# Design review: a minibinder against a Ferrimonas balearica DUF3718 protein

A methionine near the start of a helix, amid arginines and lysines, marked the binding site on the DUF3718 domain-containing protein of Ferrimonas balearica.

Target sequence: MKAVALTAMISLGFIATSQAASVEFVPQDRSTATKLCIAAATMKPMQLRQAIKHQGLTEQSAVRAIDCNDENIATFAARYNPDRRSVRRLGVYAPQGTVTIQEQAQTHSDTPVVIALTGRYR

Starting minibinder, 78 residues: SSLIELIIALANSPNPKFRWVARKLAEYARRGDRARIYDALTEALEIYDDSDEDSEESEEEDRIADALFRLLHELFAQ

A model of the two together, with the target as the first chain:
Amino acid sequence: MKAVALTAMISLGFIATSQAASVEFVPQDRSTATKLCIAAATMKPMQLRQAIKHQGLTEQSAVRAIDCNDENIATFAARYNPDRRSVRRLGVYAPQGTVTIQEQAQTHSDTPVVIALTGRYR
Amino acid sequence: SSLIELIIALANSPNPKFRWVARKLAEYARRGDRARIYDALTEALEIYDDSDEDSEESEEEDRIADALFRLLHELFAQ
């Protein structure tokens, strides 16, 4: 009698799964470096510049000083930030050959990718 | 001057929001209104953040943004 009702549960699921895979960052602390790692991975160019300046840094000093999950912040941005323009702005200051733009496979699971995030000063 | 060149680039943009900022910048520059110049420059960068990075205009808009960032630094130590 109720086995057909389970077919209707398919319609309940499709609303939650219609989007491309998303990334969720979980900051491991509240340091300046960790905040800027989140900004580098998520913000558009003007937002990112303002976040960096709010912490008392420049784009150049941030790239020289900060690692995100053991990667240079510019490399980290290239991995995670979907905005090519923010990636380009930080990439100007990266040492040559350290920033690799990797194509992100968009065929991820139905759940968000959760990334523990720690920024460190070098 | 870098500001005049930026005003011309904004005025020639196919994006009407950039053209409106160009008109405001030209007026504020004539009056020497530094606070309004700062506001207009930041408004242009907000428009850039919201623009389509993959459009046909994106390379010219990237050049506009580079000039905007440079002017904020040069004129306002930003």

All structures were computed, and every outcome came from comparing predicted interfaces rather than from measurement.

At the start, the binder's third helix lay against that methionine, Met46, and its neighbour Pro45. The following loop met target Asp83, Arg84 and Arg85, while the fourth helix reached target Arg49, Arg84, Arg88 and Arg89. Each step made changes to the current lead, the best binder so far, and was judged against it.

## The loop and the fourth helix

Step 1, E53D, shortened a loop glutamate that lay against target Asp83, Arg84 and Arg85 and hydrogen-bonded with Arg84. The variant came out ahead in the prediction and became the current lead. Binder Asp53 still touched Arg85 and sat near the like charge of Asp83, while binder Thr42 left target Met46. These contacts did not explain the gain.

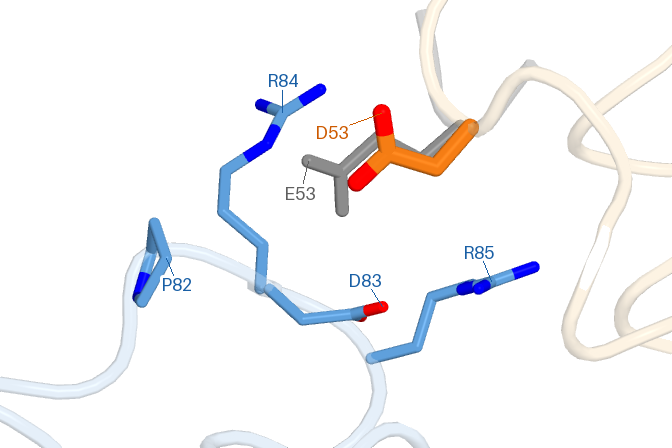
E53D beside target Pro82, Asp83, Arg84 and Arg85, with the old side chain gray, the new one orange and target residues blue. Each close-up shows one of several predicted models, with close polar atoms joined by dashes; a bond that most other predictions lack is treated as absent in the text.

Step 2, F76D, replaced a fourth-helix phenylalanine that had no consistent contact with the target. The result was a better predicted binder, and the change was kept. Binder Asp76 formed a salt bridge with target Arg49, which also gained contacts from binder Tyr38 and Leu72. Trading an idle ring for an acid within reach of an arginine probably accounted for the improvement.

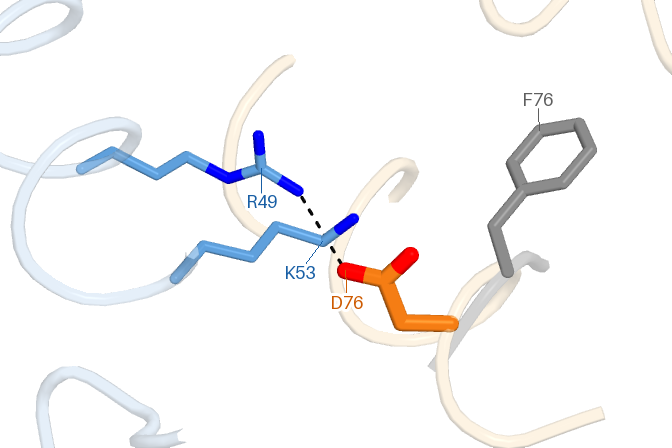
F76D with target Arg49 and Lys53, the old binder overlaid on the new pose.

## The centre of the site and its flanking arginines

Step 3 was D49Y. Binder Asp49 had nestled against target Lys44, Pro45 and Met46, hydrogen-bonding to the backbone of Met46 and Gln47 and, through its own backbone, to Arg85. The variant scored far below the current lead. The binder shifted, and Tyr49 rested on target Pro45 and Arg89 without those bonds. Aspartate can cap the exposed backbone amides at the start of a helix, a role the ring apparently could not fill.

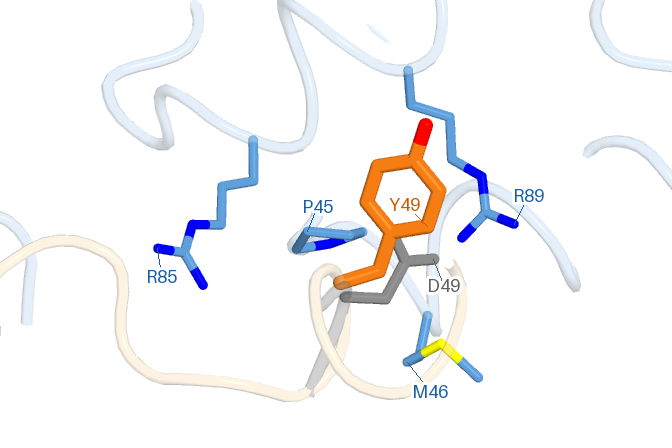
D49Y with target Pro45, Met46, Arg85 and Arg89, the old binder overlaid on the new pose.

In step 4, D62N+D66T, binder Asp62 had been paired with target Arg84, and binder Asp66 with Arg88 and Arg89. This design was expected to be a much weaker binder. Its Asn62 and Thr66 hydrogen-bonded to target Arg88 and Arg89 respectively, and its Asp53 lost contacts. Neutral groups seemed poor substitutes for acids facing arginines, though neither change was tested alone.

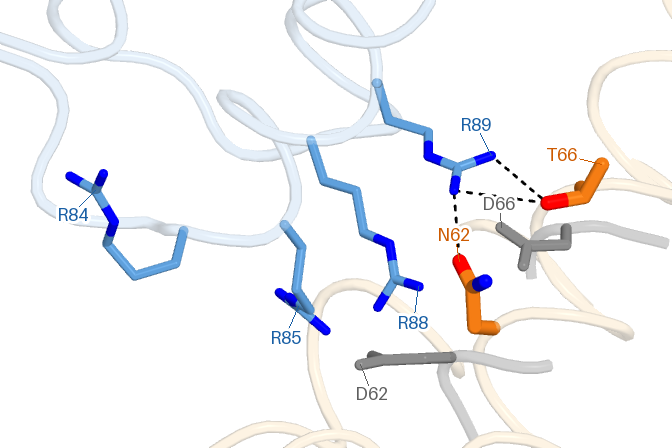
D62N+D66T facing target Arg84, Arg85, Arg88 and Arg89.

Step 5, D49H, put histidine in place of the aspartate bonded to the backbone of target Met46 and Gln47. By the model, it was far less likely to bind. No reliable placement emerged, so new contacts could not be read, but loss of the helix cap was a plausible cause.

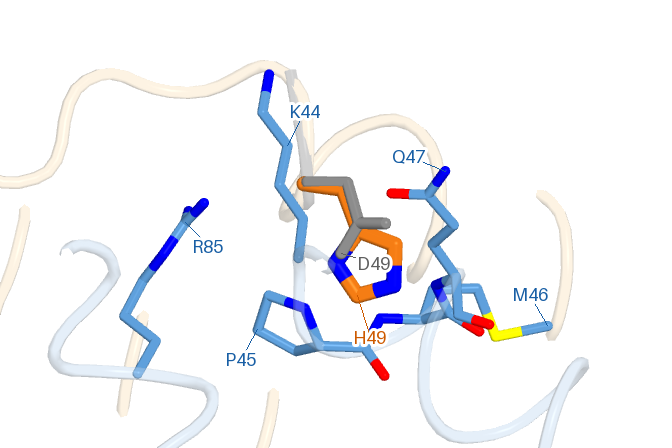
D49H superimposed on the earlier pose, with target Lys44, Pro45, Met46, Gln47 and Arg85.

Step 6 combined Y38W+L72Q. Binder Tyr38 had hydrogen-bonded to target Arg49 and Lys53, and binder Leu72 had leaned on Arg49. The pair came out behind in the prediction. Trp38 found no steady partner, and while Gln72 hydrogen-bonded to Arg49, that arginine lost its salt bridge to binder Asp76. The new bond probably did not repay the losses, for which either change could have been responsible.

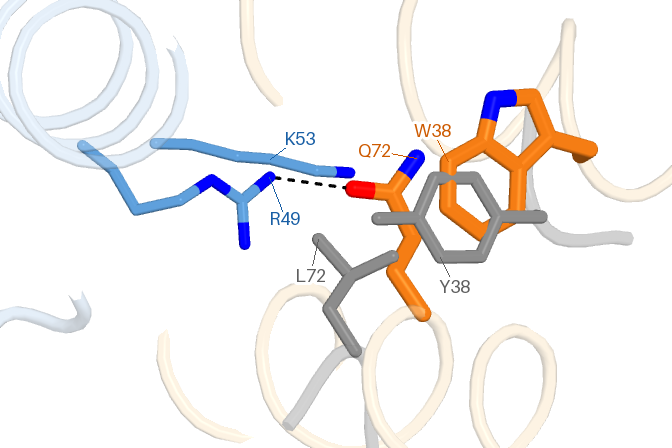
Y38W+L72Q near target Arg49 and Lys53.

Step 7, D49L, exchanged the aspartate tucked against target Lys44, Pro45 and Met46 for leucine. A far poorer predicted binder resulted, and the model could not place it with confidence. Leucine resembles aspartate in outline but its side chain cannot accept hydrogen bonds, suggesting that shape alone was insufficient.

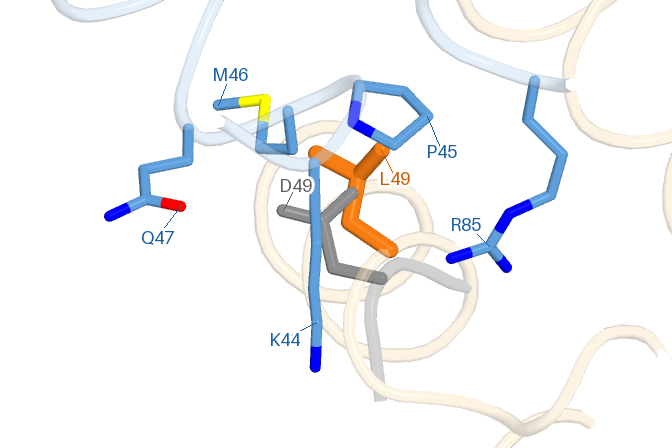
D49L superimposed on the earlier pose, with target Lys44, Pro45, Met46, Gln47 and Arg85.

Step 8, D49F+S51Q, altered the same capping aspartate and a loop serine that only grazed target Arg85. The variant fell far behind in the prediction, with no trustworthy arrangement of the two chains. The other replacements of binder Asp49 made D49F the likelier cause, although S51Q was not isolated.

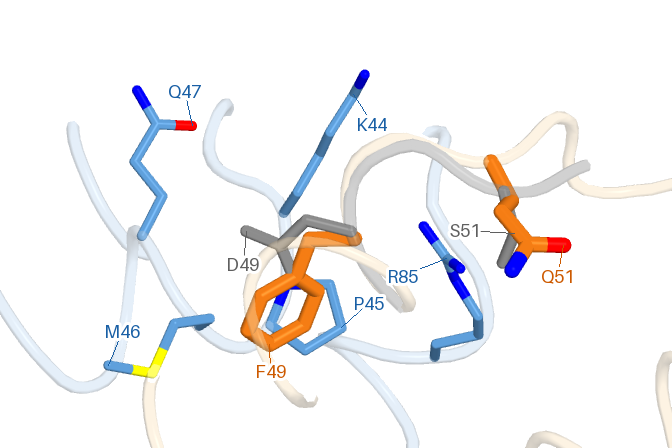
D49F+S51Q superimposed on the earlier pose, with target Lys44, Pro45, Met46, Gln47 and Arg85.

## Contacts around target Arg85, Met46 and Arg49

Step 9 was D53E+H73D. Binder Asp53 had touched target Arg85 and bonded through its backbone to Arg84, while binder His73 had no regular partner. The design scored above the current lead and replaced it, carrying both changes forward along with Asp76.

Binder Asp73 formed a salt bridge with target Arg49, despite lying near target Glu59. The restored Glu53 paired with target Arg85 and binder Asp54 with Arg84, although binder Asp66 lost its bridge to Arg89. Better charge pairing overall was the likely explanation, but the credit could not be divided between the changes.

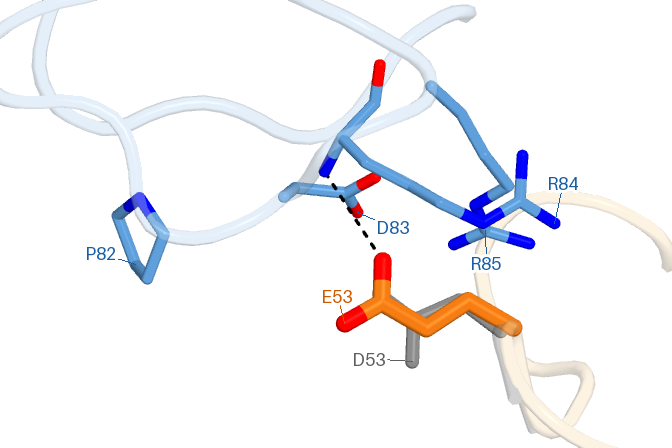
D53E beside target Pro82, Asp83, Arg84 and Arg85.

Step 10, L45S+E53F, replaced a leucine resting on target Met46 and the glutamate paired with target Arg85. The model rated the variant less likely to bind. Binder Ser45 still touched Met46, and binder Phe53 lay against Asp83 and Arg85 without the glutamate's polar bonds. Thinner hydrophobic cover for the methionine may have been the cost, though the loop change could have contributed.

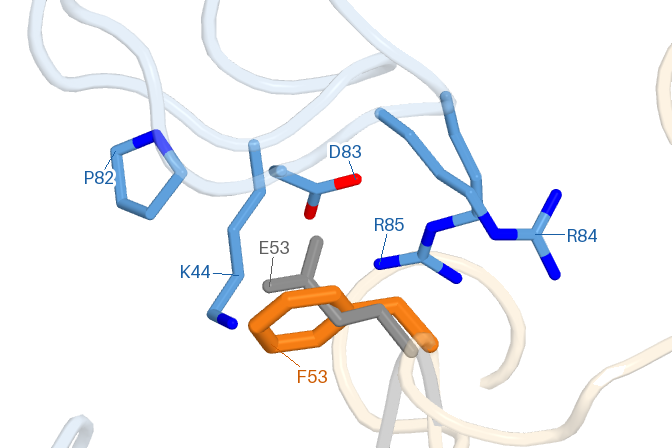
E53F with target Lys44, Pro82, Asp83, Arg84 and Arg85.

Step 11, L45V, changed only the leucine against target Met46. It scored far below the current lead. Binder Val45 still reached the methionine, so the contacts did not explain the size of the drop. Valine is shorter and less suited to a helix, and, like serine, may have fitted less snugly than leucine.

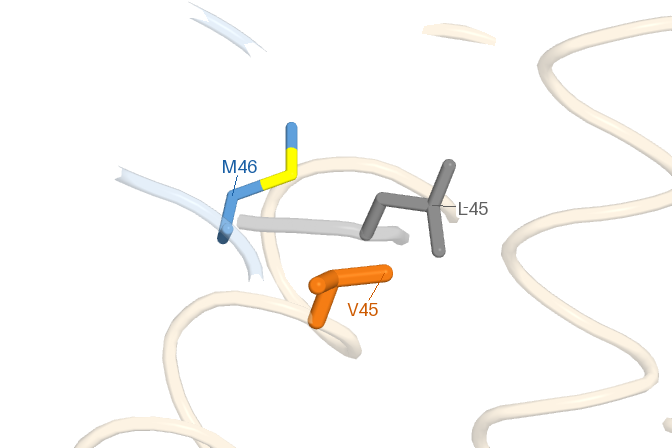
L45V next to target Met46.

Step 12, E53R, reversed the charge of the loop residue lying between target Asp83 and Arg85. The prediction was about level, and the current lead stayed. Binder Arg53 touched both residues and kept its backbone bond to target Arg84. The bridge to Arg85 disappeared, while binder Asp50 gained one with target Lys44. Charge at position 53 appeared either unimportant or readily compensated.

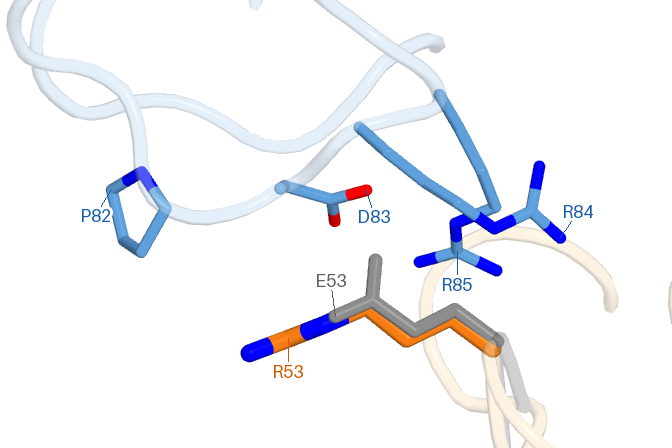
E53R beside target Pro82, Asp83, Arg84 and Arg85.

Step 13, D73L+D76H, replaced the aspartates paired with target Arg49, of which Asp76 also bridged to target Lys53. The result was expected to be a much weaker binder. Its pose shifted, leaving Leu73 against Lys53 and His76 scarcely reaching it. Together with step 2, this suggested that negative charge held this end of the fourth helix on the target.

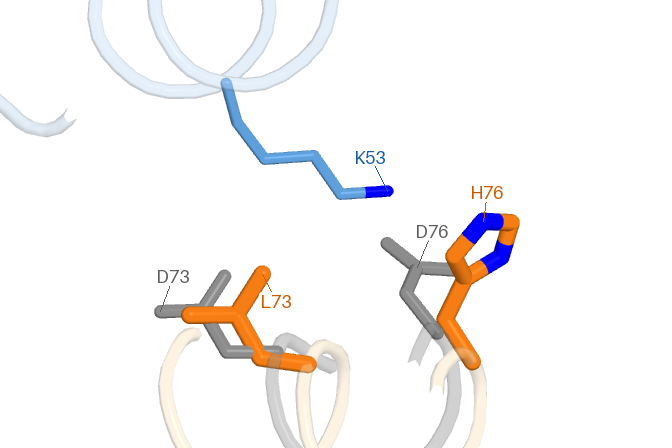
D73L+D76H with target Lys53, the old binder overlaid on the new pose.

Step 14, D76E, lengthened the acid bridging target Arg49 and Lys53. It scored about the same as the current lead and was not adopted. Binder Glu76 kept both salt bridges and also lay along Lys53, so charge seemed to matter more here than length.

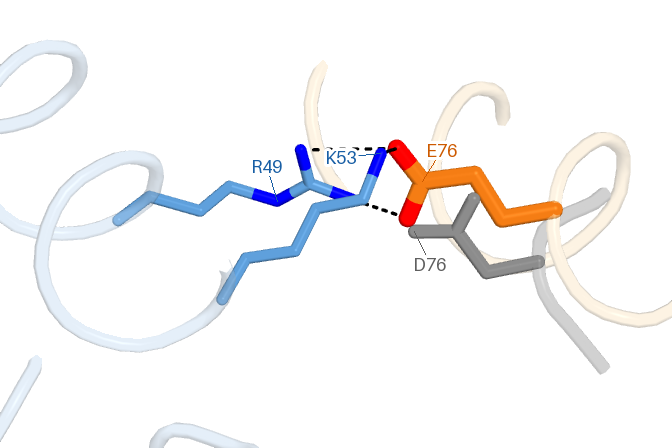
D76E facing target Arg49 and Lys53.

## The loop and the end of the third helix

Step 15, E53Y, placed a ring where glutamate had contacted target Asp83, Arg84 and Arg85. The variant came out neither ahead nor behind in the prediction, so glutamate stayed. Binder Tyr53 touched all those residues, retained the backbone bond to Arg84 and hydrogen-bonded to the backbone of target Pro82. These contacts may have offset the missing salt bridge.

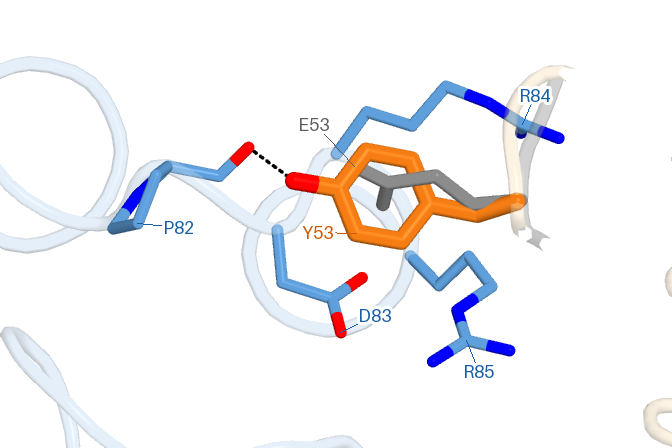
E53Y beside target Pro82, Asp83, Arg84 and Arg85.

In step 16, S2E+S51E, binder Ser2 had made no lasting target contact and binder Ser51 had only brushed target Arg85. Predicted binding was essentially unchanged, and neither change was kept. Glu2 remained unengaged, Glu51 bonded to Arg85 through its backbone, and binder Glu53 lost its bridge to that arginine. Extra acids apparently added little without salt bridges of their own.

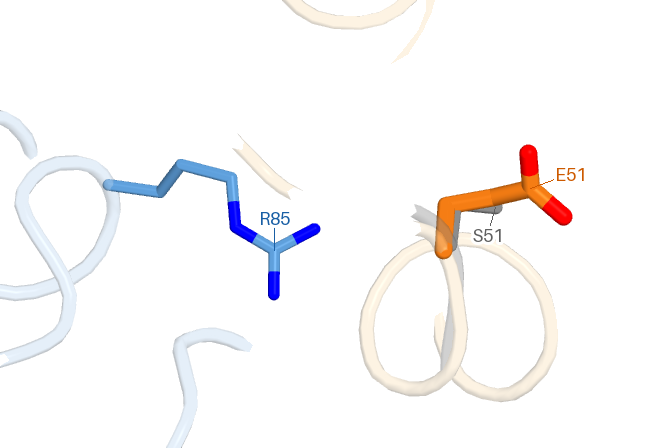
S51E next to target Arg85.

Step 17 was Y48W+E53D. Binder Tyr48 had lain against target Pro45 and Arg85, and binder Glu53 had paired with Arg85. This was a far poorer predicted binder. Trp48 kept the tyrosine's contacts, but Asp53 lacked the salt bridge, and binder Asp49 drew away from target Lys44 and Pro45. Since E53D had helped in an earlier background, crowding by the larger ring was the likelier cause, though unproven.

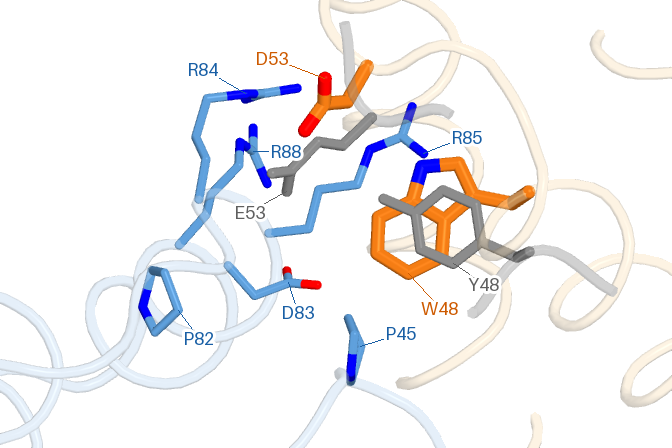
Y48W+E53D with target Pro45, Pro82, Asp83, Arg84, Arg85 and Arg88.

Step 18, E46I+D49Y, changed a glutamate at the fringe of target Met46 and the aspartate bonded to that methionine's backbone. The design scored far below the current lead. Binder Ile46 remained marginal, while binder Tyr49 touched target Pro45 and Met46 without the hydrogen bonds. As in step 3, losing the cap probably dominated.

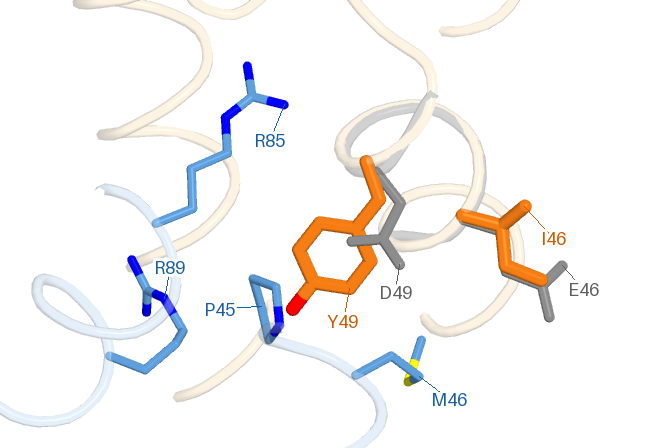
E46I+D49Y with target Pro45, Met46, Arg85 and Arg89, the old binder overlaid on the new pose.

## The whole interface

The best design overall came from step 9: SSLIELIIALANSPNPKFRWVARKLAEYARRGDRARIYDALTEALEIYDDSDEDSEESEEEDRIADALFRLLDELDAQ

It differed from the start by H73D+F76D, position 53 having returned to glutamate. It came out far ahead of the starting design in the prediction, with a confidently modelled interface.

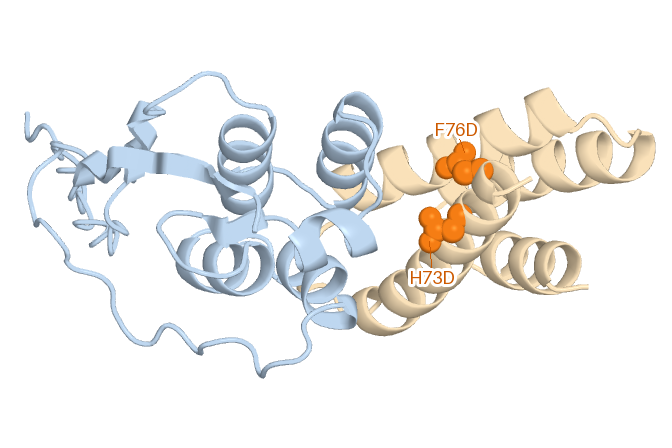
The final complex, target pale blue and binder pale orange, with side chains that differ from the start as orange spheres.

At the centre, the predictions favored aspartate at binder position 49, bonded to the backbone of target Met46 and Gln47. Around it they favored binder Leu45 on the methionine and, less certainly, Tyr48 against target Pro45 and Arg85. Binder Thr42 and Phe69 also covered this patch but were never varied.

On the flanks, they favored acids that reached basic partners: binder Asp62 and Asp66 opposite target Arg84 and Arg88, binder Asp73 opposite target Arg49, and aspartate or glutamate at position 76 for target Arg49 and Lys53. Binder Tyr38 and Leu72, tested only together, were best retained. Position 53 was permissive, accepting acidic, basic and aromatic side chains.

The changes to avoid, by the model, were aromatic or hydrophobic replacements for binder Asp49, smaller residues at position 45, probably a larger ring at 48, and neutralizing either pair of interface acids on the fourth helix.